The site examined here asks a binder to do two kinds of chemistry at once. It lies on a DUF3829 domain-containing protein from Bacteroidota, where aromatic and methionine side chains sit among charged residues, hydroxyl groups and a loop with exposed backbone. A partner has to cover the greasy surface while compensating polar groups for the water they lose.

Target sequence: MRNTVLLFALLVTTIYGCKQDKVAYADYNNEVVNEVKSADSTIRQLFTFKDFEAYPTVMGNYTSAFENINSNLKAIEAPGKDDSLRLAAIDLTTIYEEIAKQDFNTIYQLMHDSIYTPADSIKVDSLSDIMYSKWQIASEKFATIQQDFGAKYKISLE

Starting binder, a 94-residue helical minibinder: SEIEALLKVVRRRFRRIRAYLDSGDHDENSLSFTFYKLQVVRYLRRRFANRLEDDLDDDDDDDDDDDELEEEIEELEEMIEEAEELIDRVEDLL

This is the structural model for those sequences.
């Protein structure tokens, strides 16, 4: 009876430990992905901004949101040595903050500072396309790393 | 002219946006950027039209130059109206 209880305790502990590792990786993935979803929502709100005249008064809200997301990501602990997912999310949100603080601000200044010519319009369009490319490259890079992470740890990517 | 070249570029861009919206194959990022681009077109054309209207008011001559400026302003206003229509359409999809 005593040896049988020890054997069941070992089996239950071993099975529970395997489930706990899978749950830990799934929980870690969900924590990181939730912050990335917040970053994606924030950058989409930046691009659907209805009033360019209000940009100087609201830009701080977008940059603060990205800084908070980055802070939350830095506080997440990976369950093992593989920190690739969290680091990829930090890289993504850093690029999104750069888009808001530098790229979008440069375009806003061009659109606002002087009487505009058709040549200036072409420059704004070119900078806008570069900015969107930066956004999509960062988004695709994270998506690829997340897919690889999910495959490695056999977790659902929802 | 510089304005004619601009009009060609913008008309091509509107055709591509219209085809994209008609396709029904949309994602949130591409729709958000489309909304941004349309707002930029509207904003810049409004500023450009205002500048030409100021030039028209400062020029007291009723000559052929004024007729050309008025035509260019009308073309910019048509682009603004088309951008507003497309903005409304994207907004419904967002």
């Amino acid at each position: 009876m005593r040896n049988t209880v020890l054997l069941f305790a070992l089996l239950v502990t071993t099975i529970y430990g395997c489930k706990q590792d899978k749950v830990a990786y799934a929980d870690y993935n969900n924590e990181v992905v939730n912050e990335v979803k917040s970053a994606d929502s924030t950058i989409r709100q930046l691009f659907t901004f209805k009033d360019f005249e209000a940009y100087p008064t609201v830009m701080g809200n977008y940059t603060s949101a990205f800084e908070n997301i980055n802070s939350n990501l830095k506080a997440i602990e990976a369950p093992g040595k593989d920190d690739s997912l969290r680091l990829a999310a930090i890289d993504l949100t850093t690029i999104y903050e750069e888009i808001a603080k530098q790229d979008f601000n440069t375009i806003y200044q061009l659109m606002h500072d002087s009487i505009y010519t058709p040549a200036d319009s072409i420059k704004v369009d070119s900078l806008s396309d570069i900015m969107y490319s930066k956004w999509q490259i960062a988004s695709e890079k994270f998506a690829t790393i997340q897919q690889d992470f999910g495959a490695k740890y056999k977790i659902s990517l929802e | 002219s510089e304005i004619e070249a601009l009009l060609k570029v913008v008309r091509r861009r509107f055709r591509r946006i219209r085809a994209y919206l008609d396709s029904g194959d949309h994602d949130e990022n591409s729709l958000s950027f489309t909304f941004y681009k349309l707002q930029v077109v509207r904003y810049l054309r409004r500023r450009f039209a205002n500048r030409l209207e100021d030039d028209l008011d400062d020029d007291d001559d009723d000559d052929d130059d004024d007729d050309e400026l008025e035509e260019e302003i009308e073309e910019l206003e048509e682009m603004i109206e088309e951008a507003e229509e497309l903005i409304d359409r994207v907004e419904d999809l967002l």

No experiment supports the structures or binding outcomes described here; both are predictions.

The binder's second helix supplied most of the starting interface. Its Phe33 and Tyr36 met the target around Phe47 and Ser128, while its Tyr43, Leu44 and Arg47 lay near target Met111. The first and third helices added peripheral contacts. In each round, a script made one or more swaps in the current lead, the best binder up to that point.

Round 1 put lysine in place of Ser30, and predicted binding was unchanged. Both side chains only grazed target Tyr132, so the added charge found no partner there. The starting design remained the current lead.

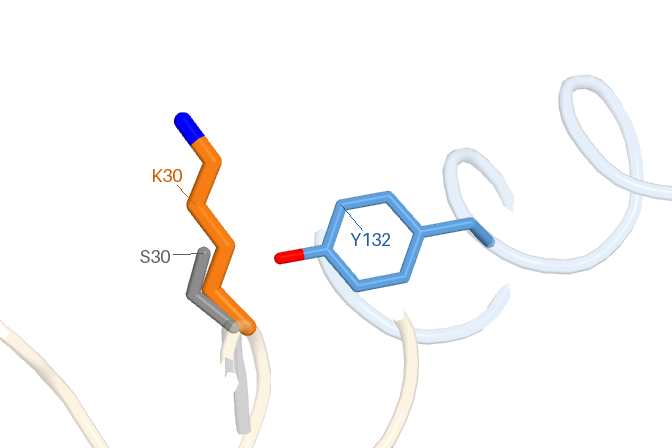
Lysine in place of Ser30 near target Tyr132, with the old side chain gray, the new one orange and target residues blue, as in all close-ups. Each close-up shows one of several predicted models, with close polar atoms joined by dashes; the text follows the consensus of the predictions, so the two can differ.

Round 2 combined aspartate in place of Glu2, threonine in place of Arg13 and glutamate in place of Tyr36. The variant underperformed badly in silico and could not be placed reliably on the target. Tyr36 had nestled among target Phe47, Phe52, Phe104 and Met131, an inhospitable setting for a carboxylate. That is a plausible cause, but the swaps also removed Arg13, which had paired with target Asp125, and Glu2, which had touched target Pro118.

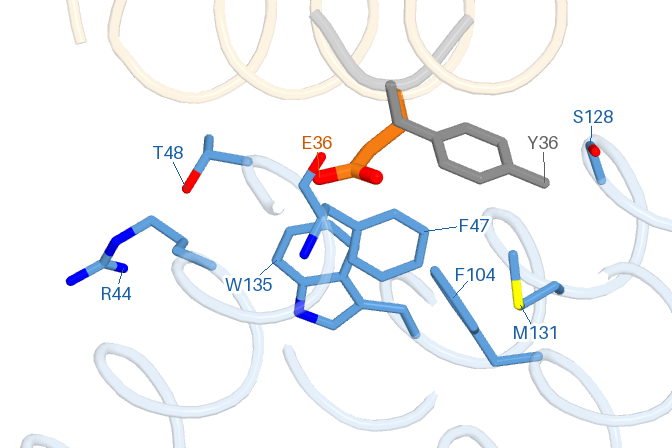
Glutamate in place of Tyr36, overlaid on the earlier pose, with target Phe47, Phe104 and Met131.

With alanine in place of Leu6, glycine in place of Ser32 and aspartate in place of Glu91, round 3 was inferior by the score. Leu6 had made only faint contact, and Asp91 kept the salt bridge to target Lys50. Gly32 gave up serine's contact with target Arg44 and, being flexible, may have destabilized the helix, though its share of the loss is unknown.

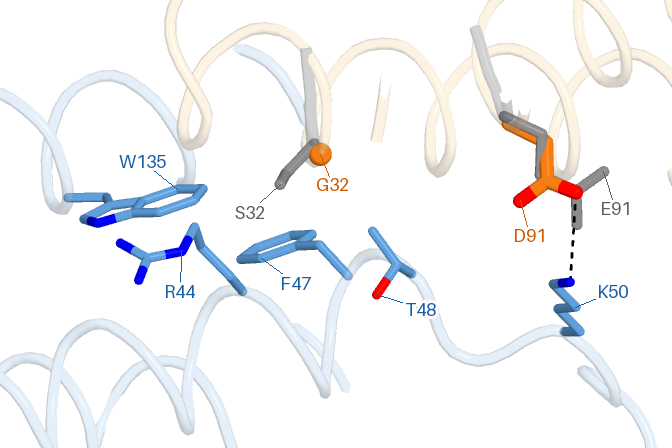
Glycine in place of Ser32 and aspartate in place of Glu91, with target Arg44 and Lys50.

Round 4 used glycine in place of Ser32, leucine in place of Arg47 and asparagine in place of Glu91, a set predicted to impair binding severely. Leucine could not reproduce arginine's hydrogen bonds to the backbone of target Met111 and His112, and neutral asparagine lost the salt bridge to target Lys50. The binder also shifted, parting its Glu28 from target Arg44.

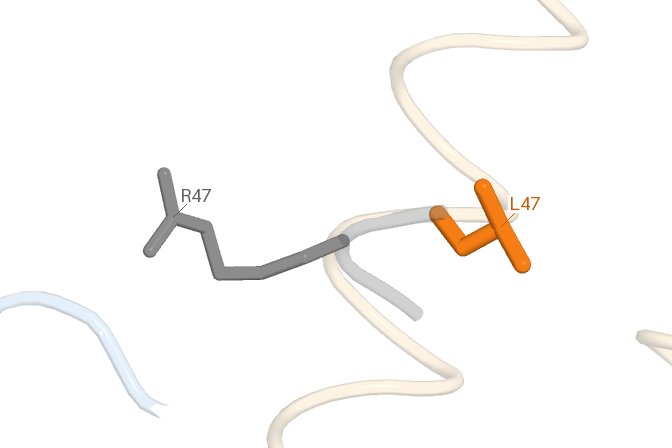
Leucine in place of Arg47, with the old binder overlaid on the new pose and no target residue near enough to draw.

Aspartate in place of Asn29 was computed to be neutral in round 5. A hydrogen bond to target Arg44 became a salt bridge, contact with target Trp135 persisted, and a hydrogen bond to target Gln136 appeared. The cost of stripping water from a charge may have offset these gains. The swap was not kept.

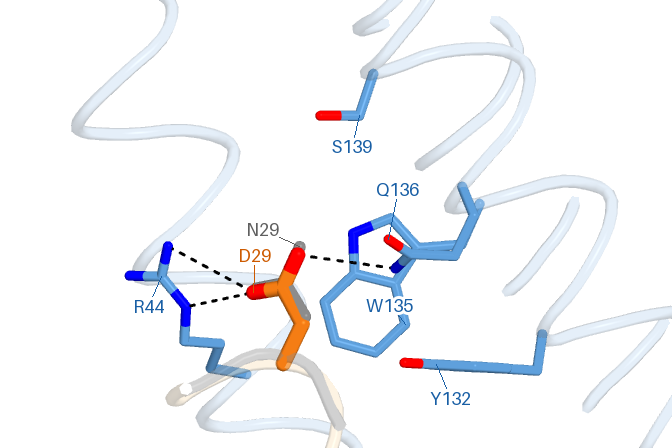
Aspartate in place of Asn29, with target Arg44, Trp135 and Gln136.

Round 6 brought alanine in place of Glu2, glutamine in place of Glu28 and arginine in place of Gln39, with no appreciable change in predicted binding. Ala2 drew back from target Pro118, and Gln28 lost the salt bridge to target Arg44. Arg39 kept glutamine's hydrogen bond to the backbone of target Phe49 and added one to that of Phe47.

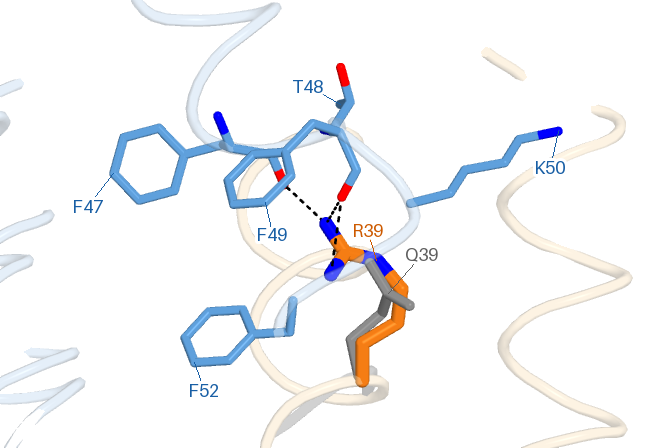
Arginine in place of Gln39, with target Phe47, Phe49 and Lys50.

Tested alone in round 7, arginine in place of Gln39 again matched the current lead in silico. It bonded to the same backbone groups but gave up glutamine's packing against target Lys50 and Phe52, apparently an even trade. Its neutrality also suggested that the other swaps of round 6 had cost little.

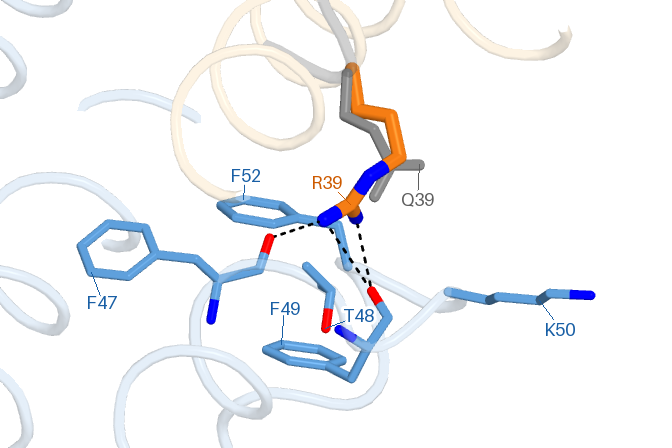
Arginine in place of Gln39, with the target stretch from Phe47 to Lys50 and nearby Phe52.

In round 8, tryptophan in place of Glu28 left predicted binding where it was. The indole rested against target Arg44 but could not form glutamate's salt bridge. Together with the glutamine result, this suggested that the ion pair was dispensable.

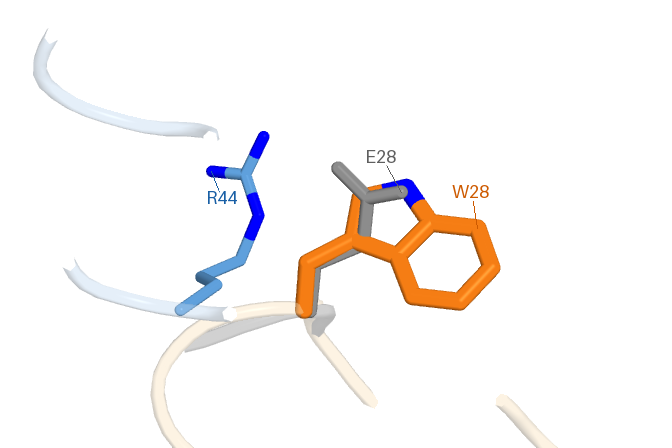
Tryptophan in place of Glu28, beside target Arg44.

Round 9 introduced tyrosine in place of Ile3, aspartate in place of Phe35 and tryptophan in place of Arg42. The combination was computed to be strongly unfavorable. Phe35 had covered target Thr48 and Lys50, which the short aspartate scarcely reached, and neighboring binder residues Tyr36 and Gln39 lost hydrogen bonds. Tyr3 and Trp42 offered little contact in return. Losing the ring at 35 may have mattered most, but it was not tested alone.

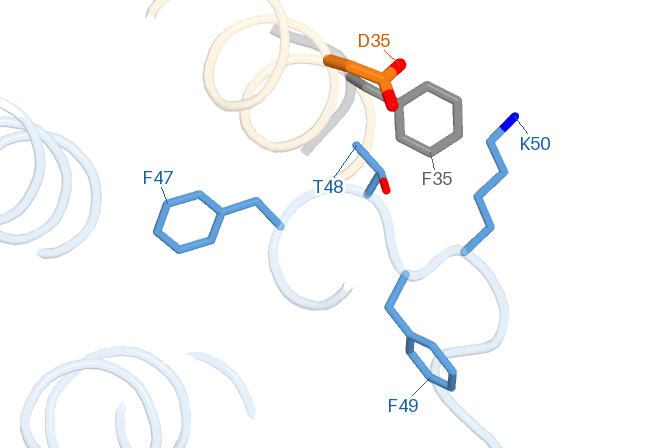
Aspartate in place of Phe35, with target Thr48 and Lys50.

Round 10 joined aspartate in place of Asn29, phenylalanine in place of Tyr43 and glutamine in place of Arg45, and predicted binding was improved. Asp29 again paired with target Arg44. Phe43 stayed against target Met111 and His112 without tyrosine's hydrogen bonds, while Gln45 abandoned arginine's bond to target Ser121. Elsewhere, binder Arg47 and Phe48 gained contacts with the target loop at Tyr116 and Thr117. Since Asp29 alone had been neutral, the benefit probably involved the other swaps. All three were carried forward in the current lead.

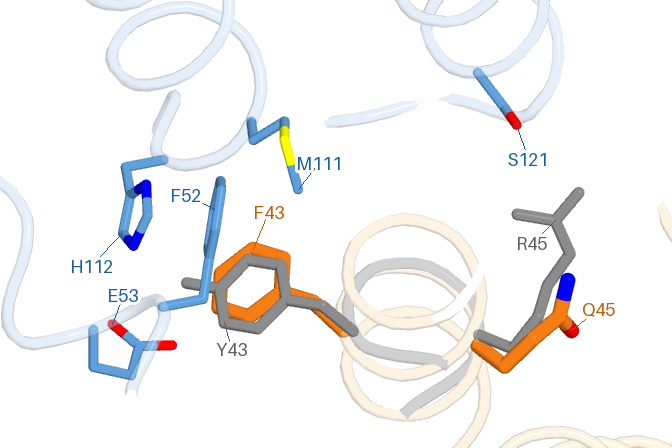
Phenylalanine in place of Tyr43 and glutamine in place of Arg45, with target Met111, His112 and Ser121.

Methionine in place of Ser32, phenylalanine in place of Arg47 and aspartate in place of Glu91 made round 11 far inferior by the score. Phe47 of the binder touched target Tyr116 but could not hydrogen-bond to the loop backbone, and Asp91 lost hold of target Lys50. Met32 reached target Thr48, yet its bulk may have displaced binder Glu28 and Leu94, which both lost contacts.

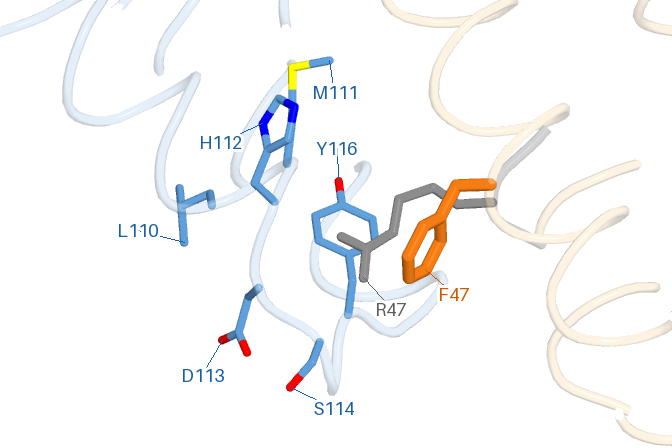
Phenylalanine in place of Arg47, with target Met111, Asp113 and Tyr116.

Round 12 tried glutamate in place of Asp29, serine in place of Phe33 and methionine in place of Leu94, and it underperformed in silico. The longer Glu29 bonded to target Ser139 instead of Arg44 and Gln136. Ser33 still touched target Phe47 and Tyr132 but presumably covered them less well than a ring. Met94 preserved the contact with target Thr48, making it the least likely culprit.

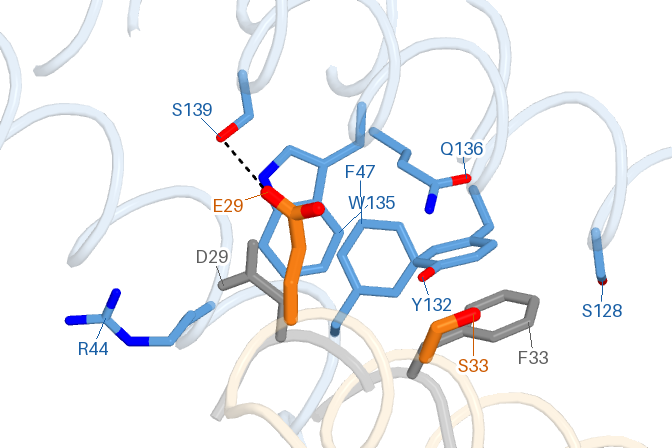
Glutamate in place of Asp29 and serine in place of Phe33, with target Arg44, Phe47, Tyr132 and Ser139.

For round 13, alanine in place of Val40, tyrosine in place of Leu44 and leucine in place of Arg47 were together computed to be neutral. Ala40 lost target Phe52 but kept Met111, and Tyr44 retained most of leucine's neighbors. Leu47 leaned on target Tyr116 without any backbone hydrogen bonds. Arginine was therefore not indispensable here, which cautions against blaming earlier losses on its removal alone.

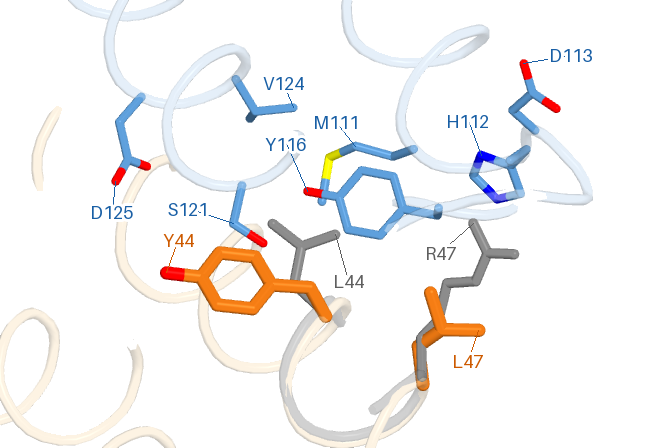
Tyrosine in place of Leu44 and leucine in place of Arg47, with target Met111, Tyr116 and Ser121.

Round 14 applied lysine in place of Ser30 to the current lead, and predicted binding held steady. Lysine now made firmer contact with target Tyr132 than serine had, but evidently too little to matter.

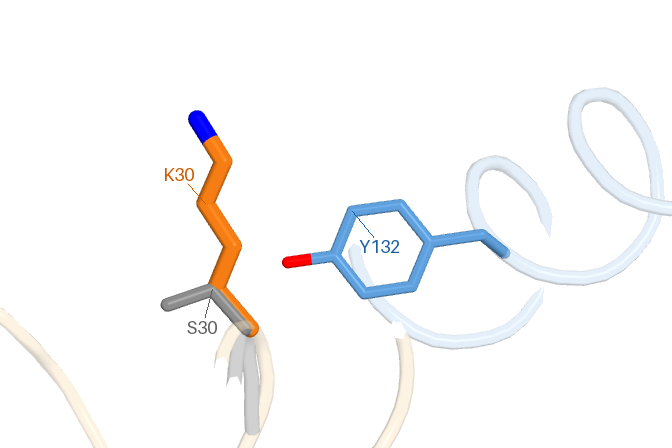
Lysine in place of Ser30, alongside target Tyr132.

Round 15, with alanine in place of Ser32, phenylalanine in place of Tyr36 and histidine in place of Phe48, was level by the score. Ala32 kept the contact with target Arg44, and His48 stayed on the target loop while hydrogen-bonding to Ser121. Phe36 lost the bond to target Ser128 but retained its hydrophobic neighbors, suggesting that the ring mattered more than the hydroxyl.

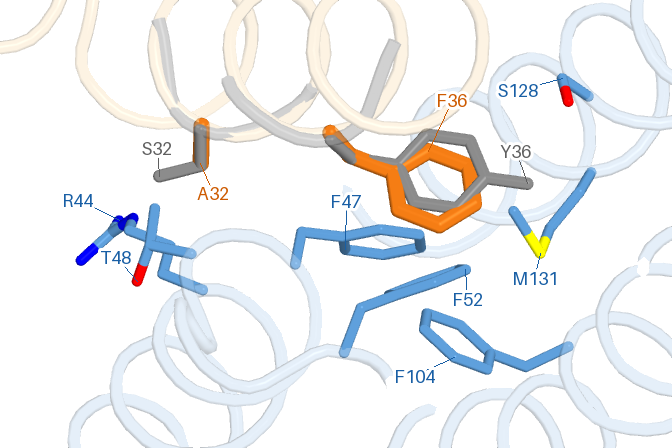
Phenylalanine in place of Tyr36 and alanine in place of Ser32, with target Arg44, Phe47, Phe104 and Met131.

Aspartate in place of Leu44, the sole swap of round 16, was predicted to improve binding. Leucine had lain against target Met111, Tyr116, Ser121 and Val124. Aspartate surrendered the methionine and valine contacts but hydrogen-bonded to Tyr116 and Ser121, and binder Arg47 gained a bond to the backbone of target Ser114. A short acceptor apparently satisfied these hydroxyls as neither leucine nor the bulky tyrosine had. This variant became the current lead.

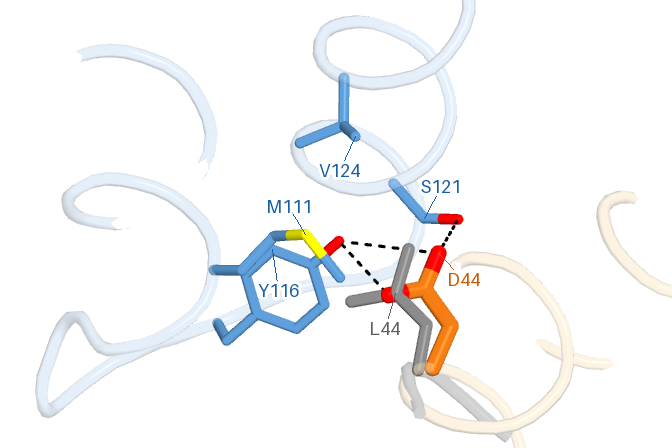
Aspartate in place of Leu44, with target Met111, Tyr116, Ser121 and Val124.

Round 17 set alanine in place of Glu2, and predicted binding was unchanged. Alanine still touched target Pro118, a contact that needs no charge.

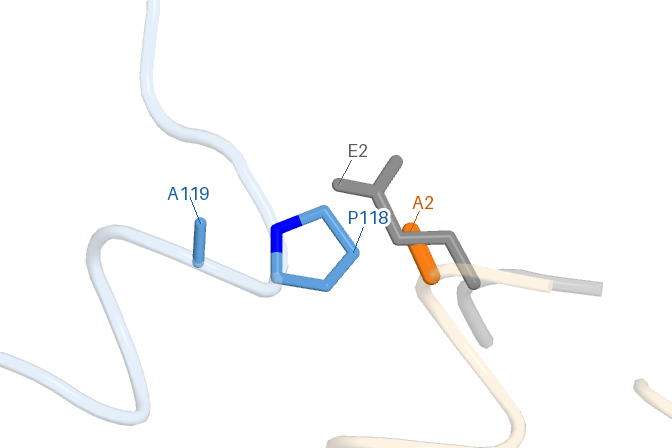
Alanine in place of Glu2, with target Pro118 and Ala119.

In round 18, glutamate in place of Ser32, leucine in place of Tyr36 and aspartate in place of Arg47 were predicted to reduce binding sharply. Glu32 gained a salt bridge to target Arg44, but Leu36 no longer reached target Ser128 or Met131. Asp47 lost the bonds to the loop backbone, as expected of a carboxylate that cannot donate to carbonyls. The new ion pair evidently could not rescue the combination.

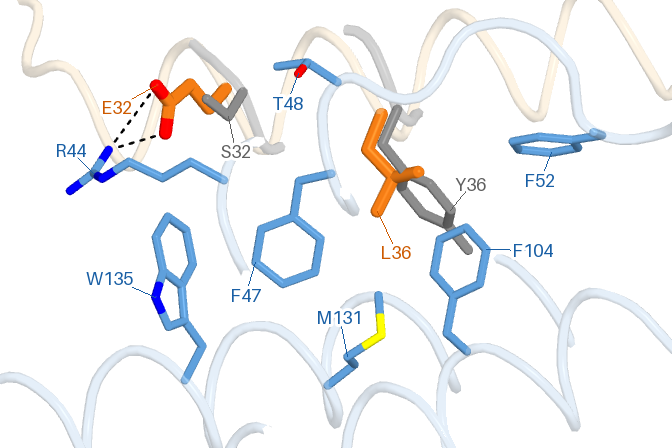
Leucine in place of Tyr36 and glutamate in place of Ser32, with target Arg44, Phe47, Phe104 and Met131.

The best design overall came from round 16. It carried Asp29, Phe43, Asp44 and Gln45, outperformed the starting binder in silico and had a confidently modelled interface.

Final sequence: SEIEALLKVVRRRFRRIRAYLDSGDHDEDSLSFTFYKLQVVRFDQRRFANRLEDDLDDDDDDDDDDDELEEEIEELEEMIEEAEELIDRVEDLL

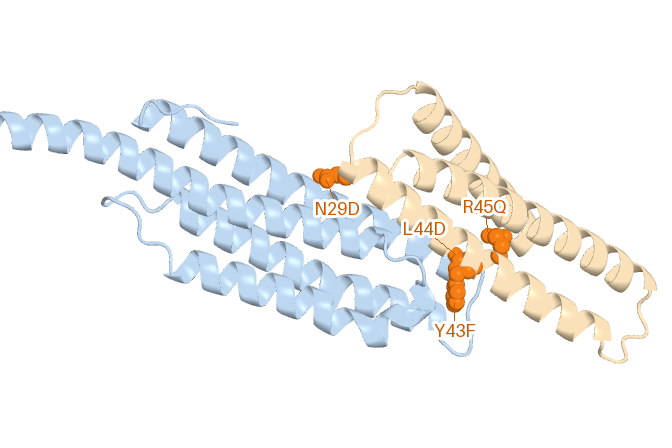
The final complex, with the target pale blue, the binder pale orange and side chains that differ from the start shown as orange spheres.

The predictions favored a helix with an aromatic middle and well-placed polar groups on either side. Binder position 36 suited tyrosine or phenylalanine against target Phe47, Phe104 and Met131, flanked by phenylalanines at 33 and 35, with another at 43 against target Met111 and His112. The clearest single preference was aspartate at 44, accepting hydrogen bonds from target Tyr116 and Ser121. Arginine at 47 fitted the loop backbone, although leucine was tolerated in one combination. Aspartate at 29 and glutamate at 91 complemented target Arg44 and Lys50, while binder positions 2, 28, 30 and 39 were permissive.

The predictions disfavored variants that replaced the rings at 33, 35 or 36 with nonaromatic side chains, put glycine or a long side chain instead of serine or alanine at 32, or shortened Glu91. Each of those warnings came from combined swaps, so none is established for a single residue.